Researcher: The target is a DUF6922 domain-containing protein from Bacteroidota: MNTSLALRIEKALGLEEGTLMILQVYHEIREEKRKLSRKIKPDLSKLRPALFWDTSFENIDWVKHKLYVIDRVMQRGNEEEKKLINDFYELQEVSELNSIQ

The starting antibody Fv, numbered sequentially along each chain, is: VH: DVQLQESGPSLVKPSQTLSLTCSVTGDSITRSGWSWIRKFPGNRLEYMGYVNSAGSTYYNPSLKSRISITRDTSKNQYYLDLNSVTTEDTATYYCANLLDDYWGQGTLVTVSA VL: DIVLTQSPATLSVTPGNSVSLSCRASQSVGRDLHWYQQKSHESPRLLIKYASTLESGIPSRFRGRGRGTRFRLSINSVETEDFGMYFCQQRQDNLPTFGGGTKLEIK

Predicted complex (target, then binder):
Amino acid sequence: MNTSLALRIEKALGLEEGTLMILQVYHEIREEKRKLSRKIKPDLSKLRPALFWDTSFENIDWVKHKLYVIDRVMQRGNEEEKKLINDFYELQEVSELNSIQ
Amino acid sequence: DVQLQESGPSLVKPSQTLSLTCSVTGDSITRSGWSWIRKFPGNRLEYMGYVNSAGSTYYNPSLKSRISITRDTSKNQYYLDLNSVTTEDTATYYCANLLDDYWGQGTLVTVSA
Amino acid sequence: DIVLTQSPATLSVTPGNSVSLSCRASQSVGRDLHWYQQKSHESPRLLIKYASTLESGIPSRFRGRGRGTRFRLSINSVETEDFGMYFCQQRQDNLPTFGGGTKLEIK
């Protein structure tokens, strides 16, 4: 949406100047955060696919299904897999806090 | 948005094979695992089995000799076959993705002479 | 098989009051215990995953707790939309199992 169109719509609807552009910026920020989250993966070569027998290992959403991953690896993973997953989620949490601040 | 829909006969005679289809829209069935679950009269739920993204299956041991779960990835469907049914197989049958909490609406299948 | 025993079988409650539902496992399931709601003519809906984590979109009046073999679901200030069946489920093994259910009904 370009600025000229946004201003015309704002005037036609009686909105404060810039309202639509600000909403568009927040939407674009939210979409970019979503894309970055979907790219976040641990090193898959260090995890046995057999741990995740009930789904698709290659298509796990590692952010959305964090509890599923942690439960499976902490119960059935070897020590290196446990370390990998513990490090991955600690690093992910720190990175998300830093990107907000 | 992922949606699951069960289809098949509502009435099956004893000793026949109960065959159901789950049609999945909104995602490829190869990207997750998919289950069959049934609810008996009296509200008892029983997990029947799954098919995973690689096409590997697991079946409830109580059904192992009678159950088959298959899929057709080109139609984005997966199937339940339950052989040699009796009146005790009368239930509402659900297809489901337990990890993402997607369920079909359920289909009642009555087994009656 | 891991047997899940739910109690009570039926709870009668006046809207606005609070209730607690019990689920006991025949062996430890760690935290791999989940709670579902099923209203008449509807499919099950996940409320609580991994004993205590509220599923997205579920009201905060629902709370789960427990570990190992003993689990509870609490509903603070029951609303009319909460009446129906409640099931616990474990996924510790390859064979998920469900409890027998608790019916929550209006008093």
């Amino acid at each position: 949406m370009n600025t000229s169109l946004a201003l015309r719509i704002e005037k036609a609807l009686g909105l404060e100047e810039g309202t639509l552009m600000i909403l568009q910026v927040y939407h674009e920020i939210r979409e970019e955060k979503r894309k970055l989250s979907r790219k976040i993966k641990p090193d898959l070569s260090k995890l046995r696919p057999a741990l995740f027998w009930d789904t698709s290992f290659e298509n796990i959403d590692w952010v959305k299904h964090k509890l599923y991953v942690i439960d499976r690896v902490m119960q059935r993973g070897n020590e290196e897999e446990k370390k990998l997953i513990n490090d991955f989620y600690e690093l992910q949490e720190v990175s998300e806090l830093n990107s907000i601040q | 948005d992922v949606q699951l829909q069960e289809s098949g006969p509502s009435l099956v005679k004893p000793s026949q094979t109960l065959s159901l289809t789950c049609s999945v829209t909104g995602d490829s069935i190869t990207r997750s695992g998919w289950s069959w679950i049934r609810k008996f009269p009296g509200n008892r739920l029983e997990y029947m089995g799954y098919v995973n993204s690689a096409g590997s299956t697991y079946y409830n041991p109580s059904l192992k000799s009678r159950i088959s779960i298959t899929r057709d990835t080109s139609k984005n469907q997966y199937y339940l076959d339950l052989n040699s049914v009796t009146t005790e197989d009368t239930a509402t049958y659900y297809c489901a993705n337990l990890l993402d909490d997607y369920w079909g609406q359920g289909t009642l299948v009555t087994v009656s002479a | 098989d891991i047997v899940l025993t739910q109690s009570p079988a039926t709870l009668s409650v006046t809207p606005g009051n609070s209730v607690s539902l019990s689920c006991r496992a025949s062996q430890s399931v760690g935290r791999d215990l989940h709670w579902y709601q099923q209203k008449s003519h509807e499919s099950p809906r996940l409320l609580i995953k991994y004993a205590s984590t509220l599923e997205s979109g579920i009201p905060s009046r629902f709370r789960g707790r427990g570990r190992g073999t003993r689990f509870r679901l609490s509903i603070n200030s029951v609303e009319t939309e909460d009446f129906g069946m409640y099931f616990c489920q474990q996924r510790q093994d390859n064979l998920p199992t469900f409890g027998g259910g608790t019916k929550l009904e209006i008093k």

Modeller: Every structure and effect described here comes from computational prediction, not measurement.

Researcher: How would heavy-chain Leu99→Arg + Asp100→Ser + light-chain Tyr50→Phe change engagement with the target?

Modeller: It greatly weakens predicted engagement, so the starting design remains the parent. There, heavy-chain Leu99 rests against target Thr55, His65 and Tyr68, while heavy-chain Asp100 forms a salt bridge with target Lys64 and a hydrogen bond with His65. Light-chain Tyr50 covers target Leu67, Tyr68 and Asp71. The mutant cannot be placed reliably, but removing an acid and adding a positive charge near a lysine is plausibly costly.

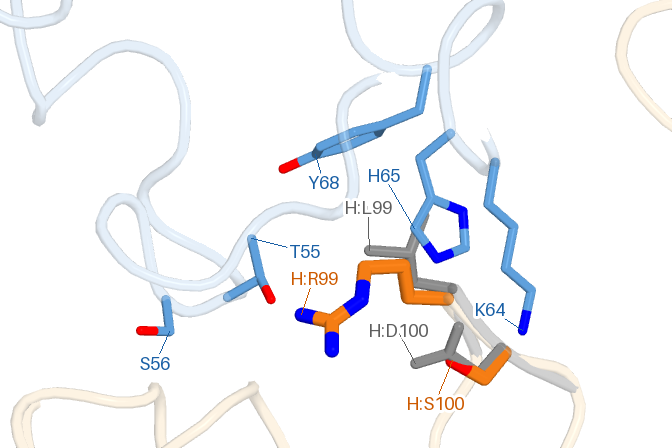
Heavy-chain Leu99→Arg + Asp100→Ser overlaid on the parent's pose, with old side chains gray, new ones orange, and target residues including Lys64, His65 and Tyr68 blue. These views use one predicted model apiece and draw its polar contacts as dashes; the description keeps to bonds found in a majority of the models.

Researcher: What's heavy-chain Arg31→Ile + Tyr50→Trp + Ser53→Arg likely to do to binding?

Modeller: Likely diminish it sharply, with no dependable complex predicted. In the parent's heavy chain, Arg31 hydrogen-bonds to target Asn59, Tyr50 lies against target Trp53 and Asp54, and Ser53 bonds to the target's Thr55 backbone. Isoleucine's side chain cannot hydrogen-bond, and the two enlarged residues may crowd this target loop.

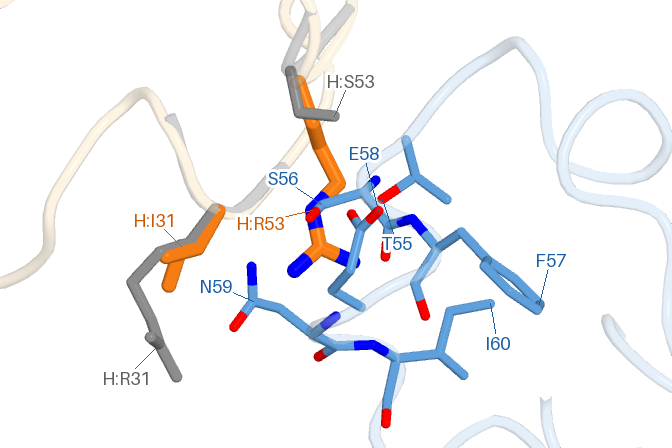
Heavy-chain Ser53→Arg + Arg31→Ile overlaid on the parent's pose, beside target Thr55, Ser56 and Asn59.

Researcher: Does light-chain Asp32→Ser + Gln92→Ser represent an improvement in binding?

Modeller: Yes, a predicted improvement, and this mutant becomes the parent. Light-chain Asp32 sits close to target Asp71, so a neutral serine, which only grazes Asp71 and Gln75, probably relieves charge repulsion. Light-chain position 92 loses its hydrogen bond to target Gln75 but keeps the one from its backbone to target Arg76. Neither substitution can be credited alone.

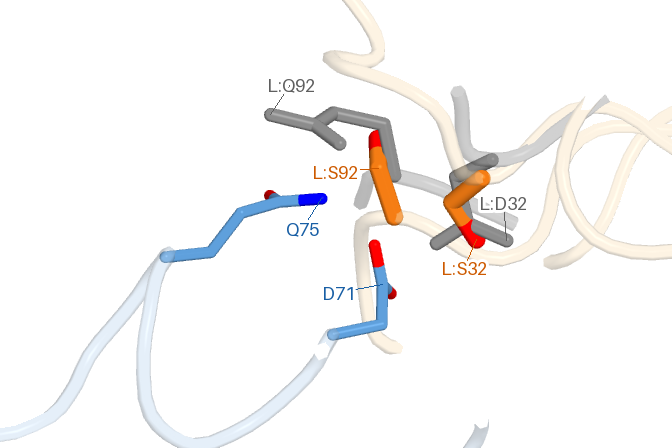
Light-chain Gln92→Ser + Asp32→Ser with target Asp71 and Gln75.

Researcher: What does heavy-chain Gly33→Asn + Ser53→Asp + Asp100→Tyr do to affinity?

Modeller: It reduces predicted affinity, so the parent stays. Heavy-chain Asn33 gains a hydrogen bond to the target's Asp54 backbone, and heavy-chain Asp53 bonds to target Ser56 and Asn59. However, heavy-chain Tyr100 merely leans on target Lys64 and His65, without the aspartate's salt bridge or hydrogen bond. Heavy-chain Arg31, Ser32 and Tyr50 also lose contacts, and the losses apparently outweigh the gains.

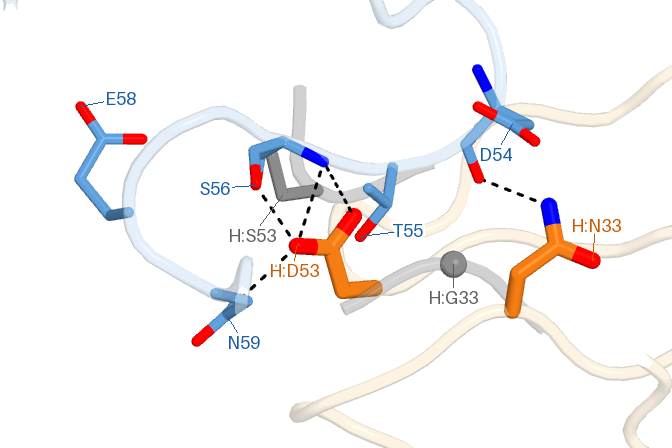
Heavy-chain Ser53→Asp + Gly33→Asn with target Asp54, Ser56 and Asn59.

Researcher: How would heavy-chain Arg31→Asn + Ser32→Asn + light-chain Gly30→Ser change engagement?

Modeller: It strengthens modelled engagement, and all three substitutions carry forward. Heavy-chain Arg31 lies near target Arg38 in the parent. Asparagine removes that pairing of positive charges and hydrogen-bonds to target Asn59, which may explain the gain. Heavy-chain Asn32 preserves the serine's bond to target Thr55, while light-chain Ser30 makes no consistent contact.

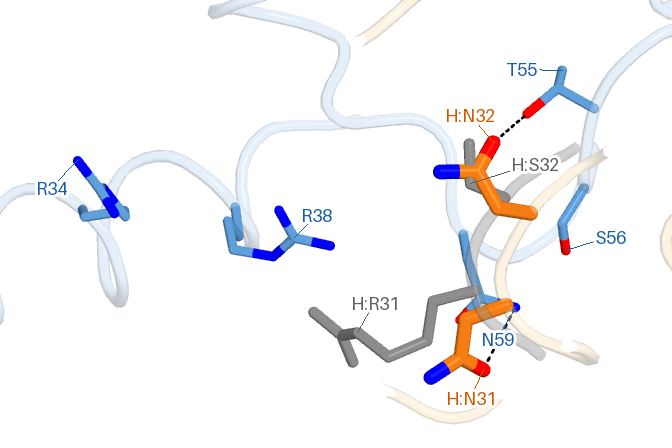
Heavy-chain Arg31→Asn + Ser32→Asn with target Arg38, Thr55 and Asn59.

Researcher: What's heavy-chain Thr30→Asn + light-chain Lys49→Phe likely to do?

Modeller: It is expected to diminish binding greatly. Heavy-chain position 30 still only brushes target Asn59. At light-chain framework position 49, phenylalanine settles against target Leu67, which lysine hardly reaches, and the binder shifts on the target. That shift may matter, since the local contacts do not explain the loss.

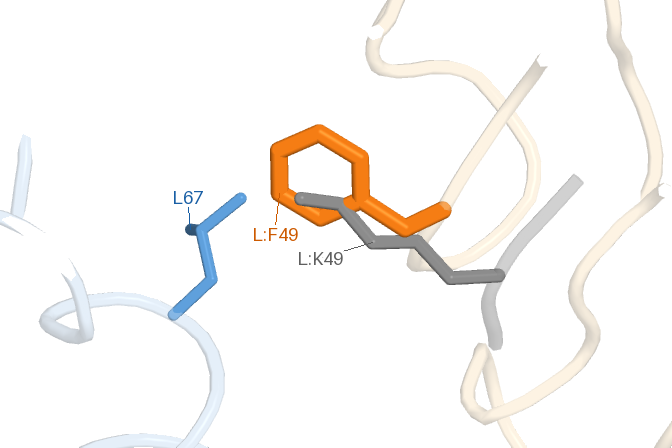
Light-chain Lys49→Phe with target Leu67.

Researcher: Is light-chain Tyr50→Trp + Asn94→Trp an improvement?

Modeller: No, a large predicted regression. Light-chain Trp50 meets the same target residues as tyrosine, Leu67, Tyr68 and Asp71, and light-chain Trp94 keeps contact with target Trp53 while adding Arg76. These contacts reveal no clear cause, though the bulkier rings may fit less well.

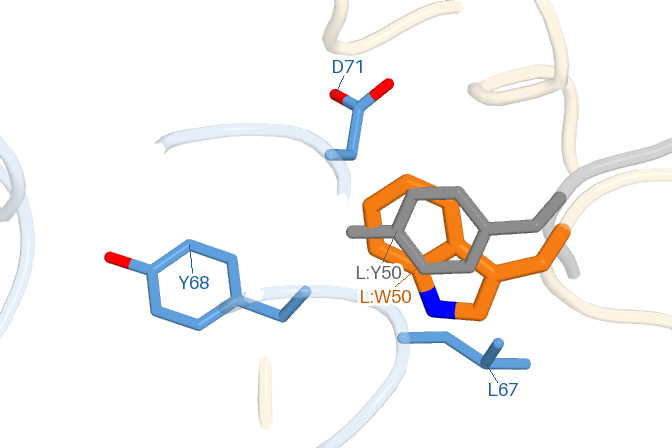
Light-chain Tyr50→Trp with target Leu67, Tyr68 and Asp71.

Researcher: What does heavy-chain Gly33→Thr + light-chain Tyr50→Met do to affinity?

Modeller: It reduces computed affinity steeply and leaves the binder's placement uncertain. Heavy-chain Gly33 skims target Asp54, Thr55 and Ser56, where a branched side chain may lack room. Methionine, meanwhile, replaces a flat ring against the target helix with a flexible chain.

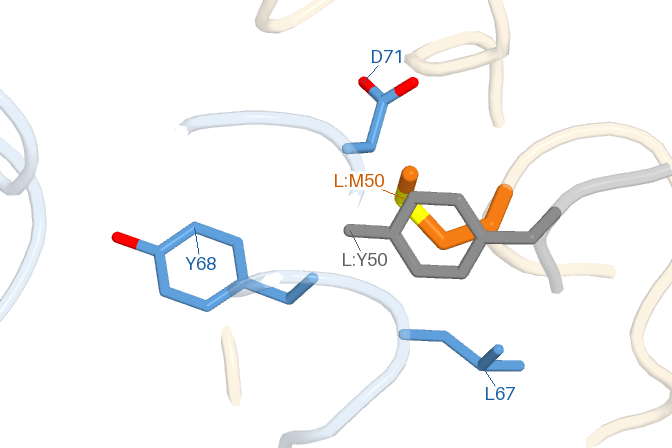
Light-chain Tyr50→Met with target Leu67, Tyr68 and Asp71.

Researcher: How would heavy-chain Asn31→Tyr + Asp100→Thr change engagement?

Modeller: It severely weakens predicted engagement, and no trustworthy arrangement emerges. The parent uses heavy-chain Asn31 to bond with target Asn59, and heavy-chain Asp100 to hold target Lys64 and His65. Uncharged threonine cannot supply the salt bridge, and tyrosine may be too long to reproduce the asparagine's bond.

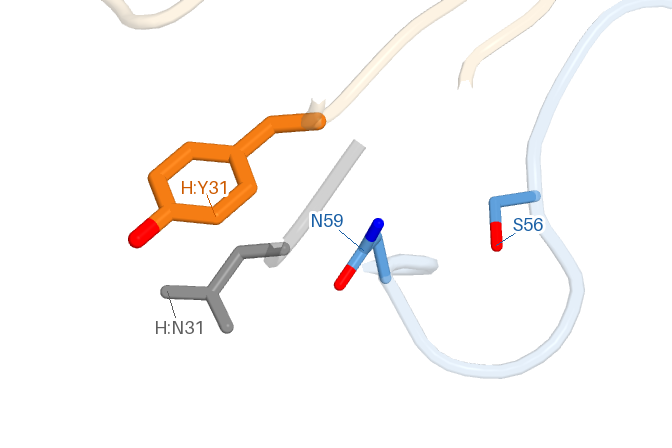
Heavy-chain Asn31→Tyr with target Ser56 and Asn59.

Researcher: What's heavy-chain Asn32→Ser + Asn52→Leu + Ala54→Ser + light-chain Arg31→Val likely to do to binding?

Modeller: Likely enhance it, by the prediction, making this the parent. Heavy-chain position 52 trades a hydrogen bond to the target's Trp53 backbone for packing against Asp54 and Thr55, and heavy-chain Tyr50 now bonds to that backbone. Heavy-chain Ser32 gives up the bond to target Thr55, heavy-chain Ser54 has no lasting contact, and light-chain Val31 just grazes target Asp71.

Elsewhere, the heavy-chain Thr30 backbone bonds to target Asn59 and light-chain Ser30 meets target Gln75, while heavy-chain Asn31 and Ser53 and light-chain Asn94 lose packing. Leucine may help reseat the target loop, but the gain belongs to the whole set.

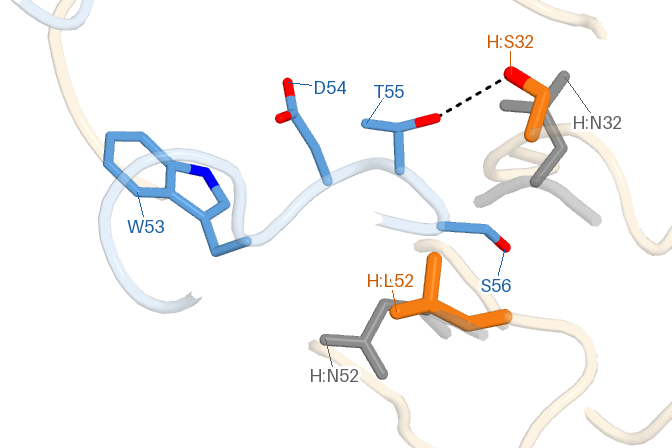
Heavy-chain Asn52→Leu + Asn32→Ser with target Trp53, Asp54, Thr55 and Ser56.

Researcher: Does heavy-chain Tyr50→Lys + Asp100→Ser improve binding?

Modeller: No, it is a major predicted regression, with no reliable binding geometry. The mutant removes both the ring lying against target Trp53 and Asp54 and the acid paired with target Lys64, probably loosening two anchors at once.

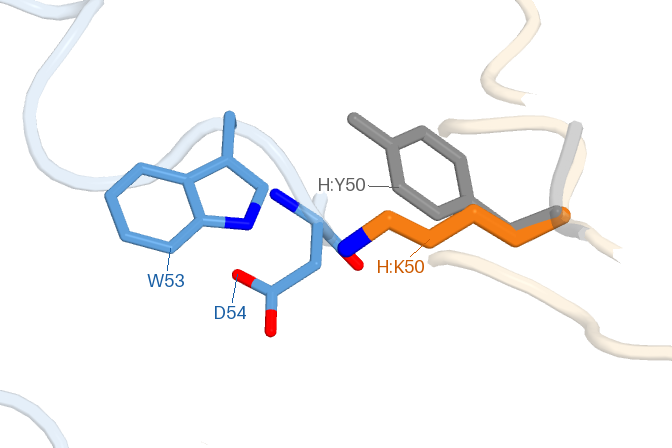
Heavy-chain Tyr50→Lys overlaid on the parent's pose, beside target Trp53 and Asp54.

Researcher: What does heavy-chain Leu52→Ile + Tyr102→Phe + light-chain Tyr50→Thr do to affinity?

Modeller: It greatly reduces predicted affinity, and the new contacts are uncertain. Threonine is probably too short to cover target Leu67, Tyr68 and Asp71 as tyrosine does. Isoleucine branches earlier than leucine and may sit differently against target Asp54 and Thr55. Heavy-chain Tyr102 has only a glancing contact with target Lys64 to lose.

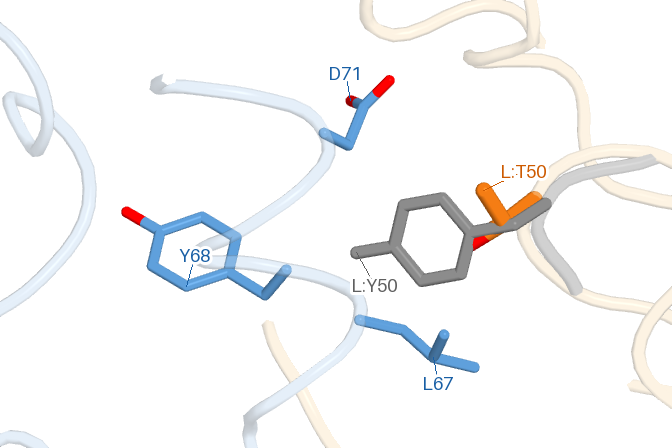
Light-chain Tyr50→Thr overlaid on the parent's pose, beside target Leu67, Tyr68 and Asp71.

Researcher: How would light-chain Tyr50→Gln + Asp93→Asn change engagement?

Modeller: It weakens modelled engagement drastically, leaving no convincing complex. Light-chain Asp93 only skirts target Trp53 and Arg76, so suspicion falls more on glutamine, which offers polarity without the tyrosine's broad face against the helix. The two effects are not separated, though.

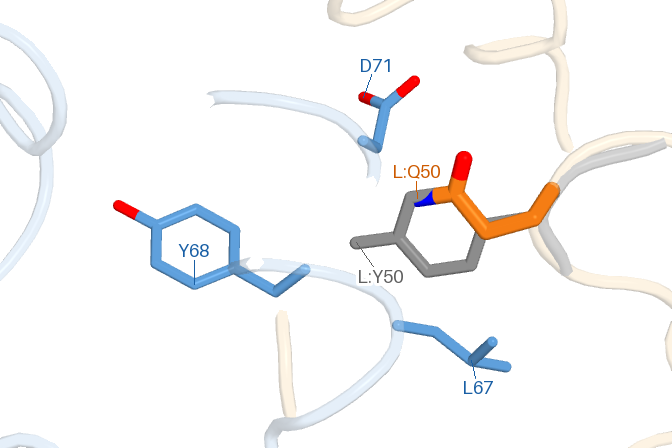
Light-chain Tyr50→Gln overlaid on the parent's pose, beside target Leu67, Tyr68 and Asp71.

Researcher: What's light-chain Ser30→Thr + Lys49→Arg + Ser92→Ala + Asp93→Tyr likely to do?

Modeller: It is predicted to diminish binding sharply, with the binder's position unresolved. In this parent, light-chain Ser92 hydrogen-bonds to target Gln75, and light-chain Ser30 nestles against the same residue. Alanine removes a hydroxyl there and threonine adds bulk. The other substitutions enlarge side chains near target Leu67, Trp53 and Arg76, and could also contribute.

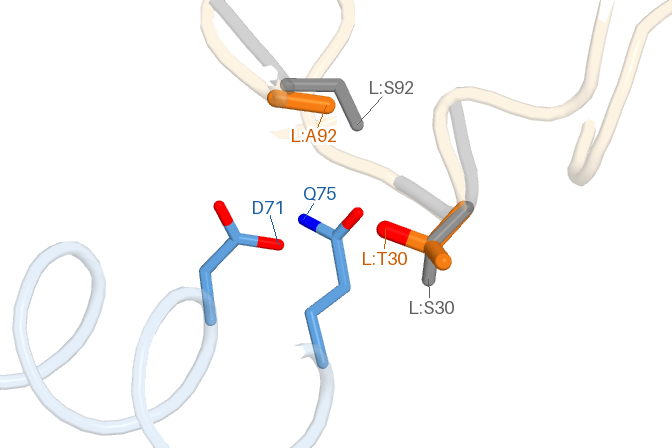
Light-chain Ser92→Ala + Ser30→Thr overlaid on the parent's pose, beside target Asp71 and Gln75.

Researcher: Is heavy-chain Leu52→Phe + Ser53→Thr an improvement?

Modeller: No, a large computed regression, without a credible placement. Heavy-chain Leu52 fits against target Asp54 and Thr55, with heavy-chain Ser53 lightly touching target Ser56. A rigid ring beside an added methyl group may overfill that space.

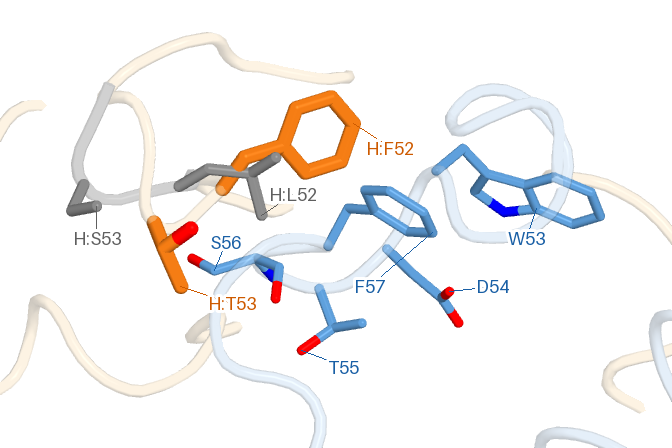
Heavy-chain Leu52→Phe + Ser53→Thr overlaid on the parent's pose, beside target Asp54, Thr55 and Ser56.

Researcher: What does light-chain Tyr50→Asn + Asp93→Trp do to affinity?

Modeller: It reduces expected affinity severely, and the mutant's contacts cannot be assigned. Asparagine probably cannot span the tyrosine's patch of target helix, while tryptophan puts considerable bulk where aspartate scarcely reaches target Trp53 and Arg76.

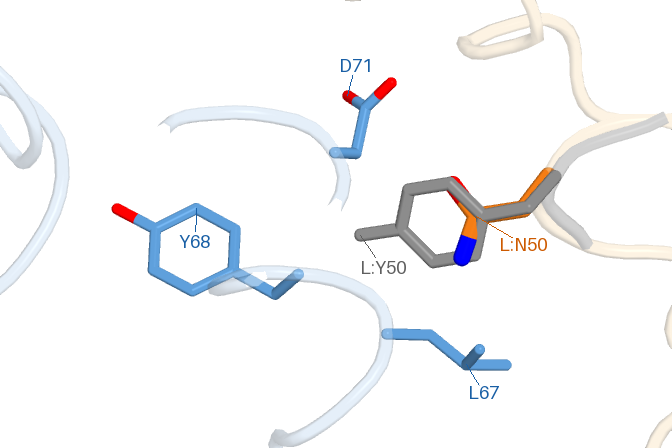
Light-chain Tyr50→Asn overlaid on the parent's pose, beside target Leu67, Tyr68 and Asp71.

Researcher: How would heavy-chain Leu52→Asn + light-chain Ser30→Gly change engagement?

Modeller: It weakens predicted engagement, so the parent stands. Both substitutions restore starting residues. Heavy-chain Asn52 regains its bond to the target's Trp53 backbone, and heavy-chain Ser53 and light-chain Asn94 recover packing. But the leucine's packing disappears, and light-chain Gly30 loses touch with target Gln75. Hydrogen bonds from heavy-chain Thr30 to target Asn59 and light-chain Ser32 to target Asp71 also vanish, suggesting that one or both replaced residues support the wider fit.

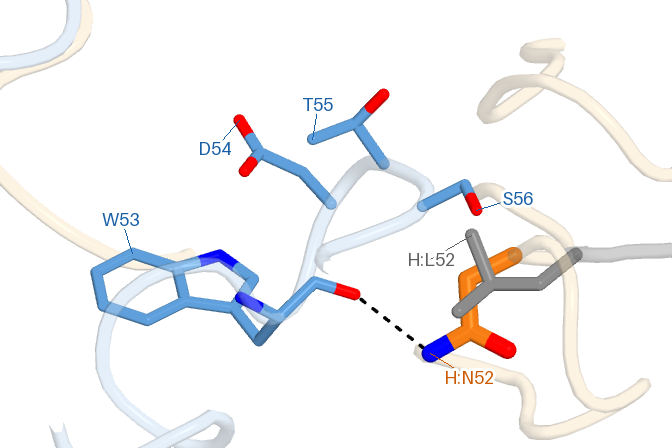
Heavy-chain Leu52→Asn with target Trp53, Asp54, Thr55 and Ser56.

Researcher: Which design is best overall?

Modeller: The current parent, carrying heavy-chain Arg31→Asn + Asn52→Leu + Ala54→Ser and light-chain Gly30→Ser + Arg31→Val + Asp32→Ser + Gln92→Ser. It is predicted to be far better than the start, with moderate confidence in its interface.

Its sequence is: VH: DVQLQESGPSLVKPSQTLSLTCSVTGDSITNSGWSWIRKFPGNRLEYMGYVLSSGSTYYNPSLKSRISITRDTSKNQYYLDLNSVTTEDTATYYCANLLDDYWGQGTLVTVSA VL: DIVLTQSPATLSVTPGNSVSLSCRASQSVSVSLHWYQQKSHESPRLLIKYASTLESGIPSRFRGRGRGTRFRLSINSVETEDFGMYFCQQRSDNLPTFGGGTKLEIK

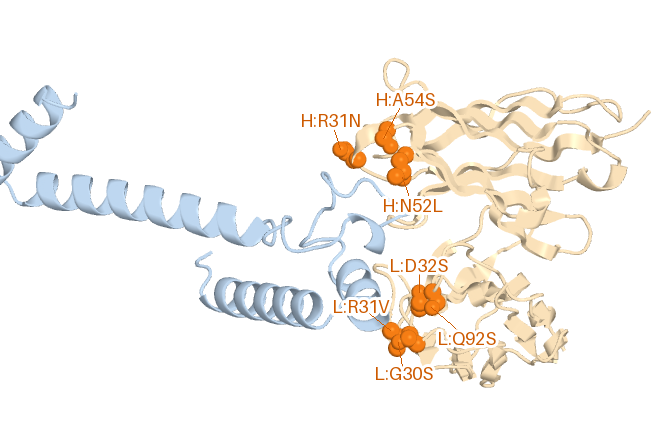
The whole final complex, with the target pale blue, the binder pale orange, and side chains that differ from the start as orange spheres.

Researcher: What does this target want from a binder?

Modeller: The substitutions all come in groups, so individual preferences are inferred. Against the target's Trp53 to Thr55 loop, the predictions favor heavy-chain Tyr50, for its ring and hydrogen bond, and the medium-sized aliphatic heavy-chain Leu52, with the heavy-chain Thr30 backbone reaching target Asn59.

Along the helical surface, they favor hydrophobic heavy-chain Leu99, acidic heavy-chain Asp100 facing target Lys64 and His65, and light-chain Tyr50 over target Leu67, Tyr68 and Asp71, flanked by light-chain Thr53. Small, neutral serines at light-chain positions 30, 32 and 92 suit target Asp71, Gln75 and Arg76.

They disfavor like charges near target Asp71 or Arg38, extra bulk at heavy-chain positions 33 and 53, and loss of the salt bridge or either chain's Tyr50, even to another aromatic residue.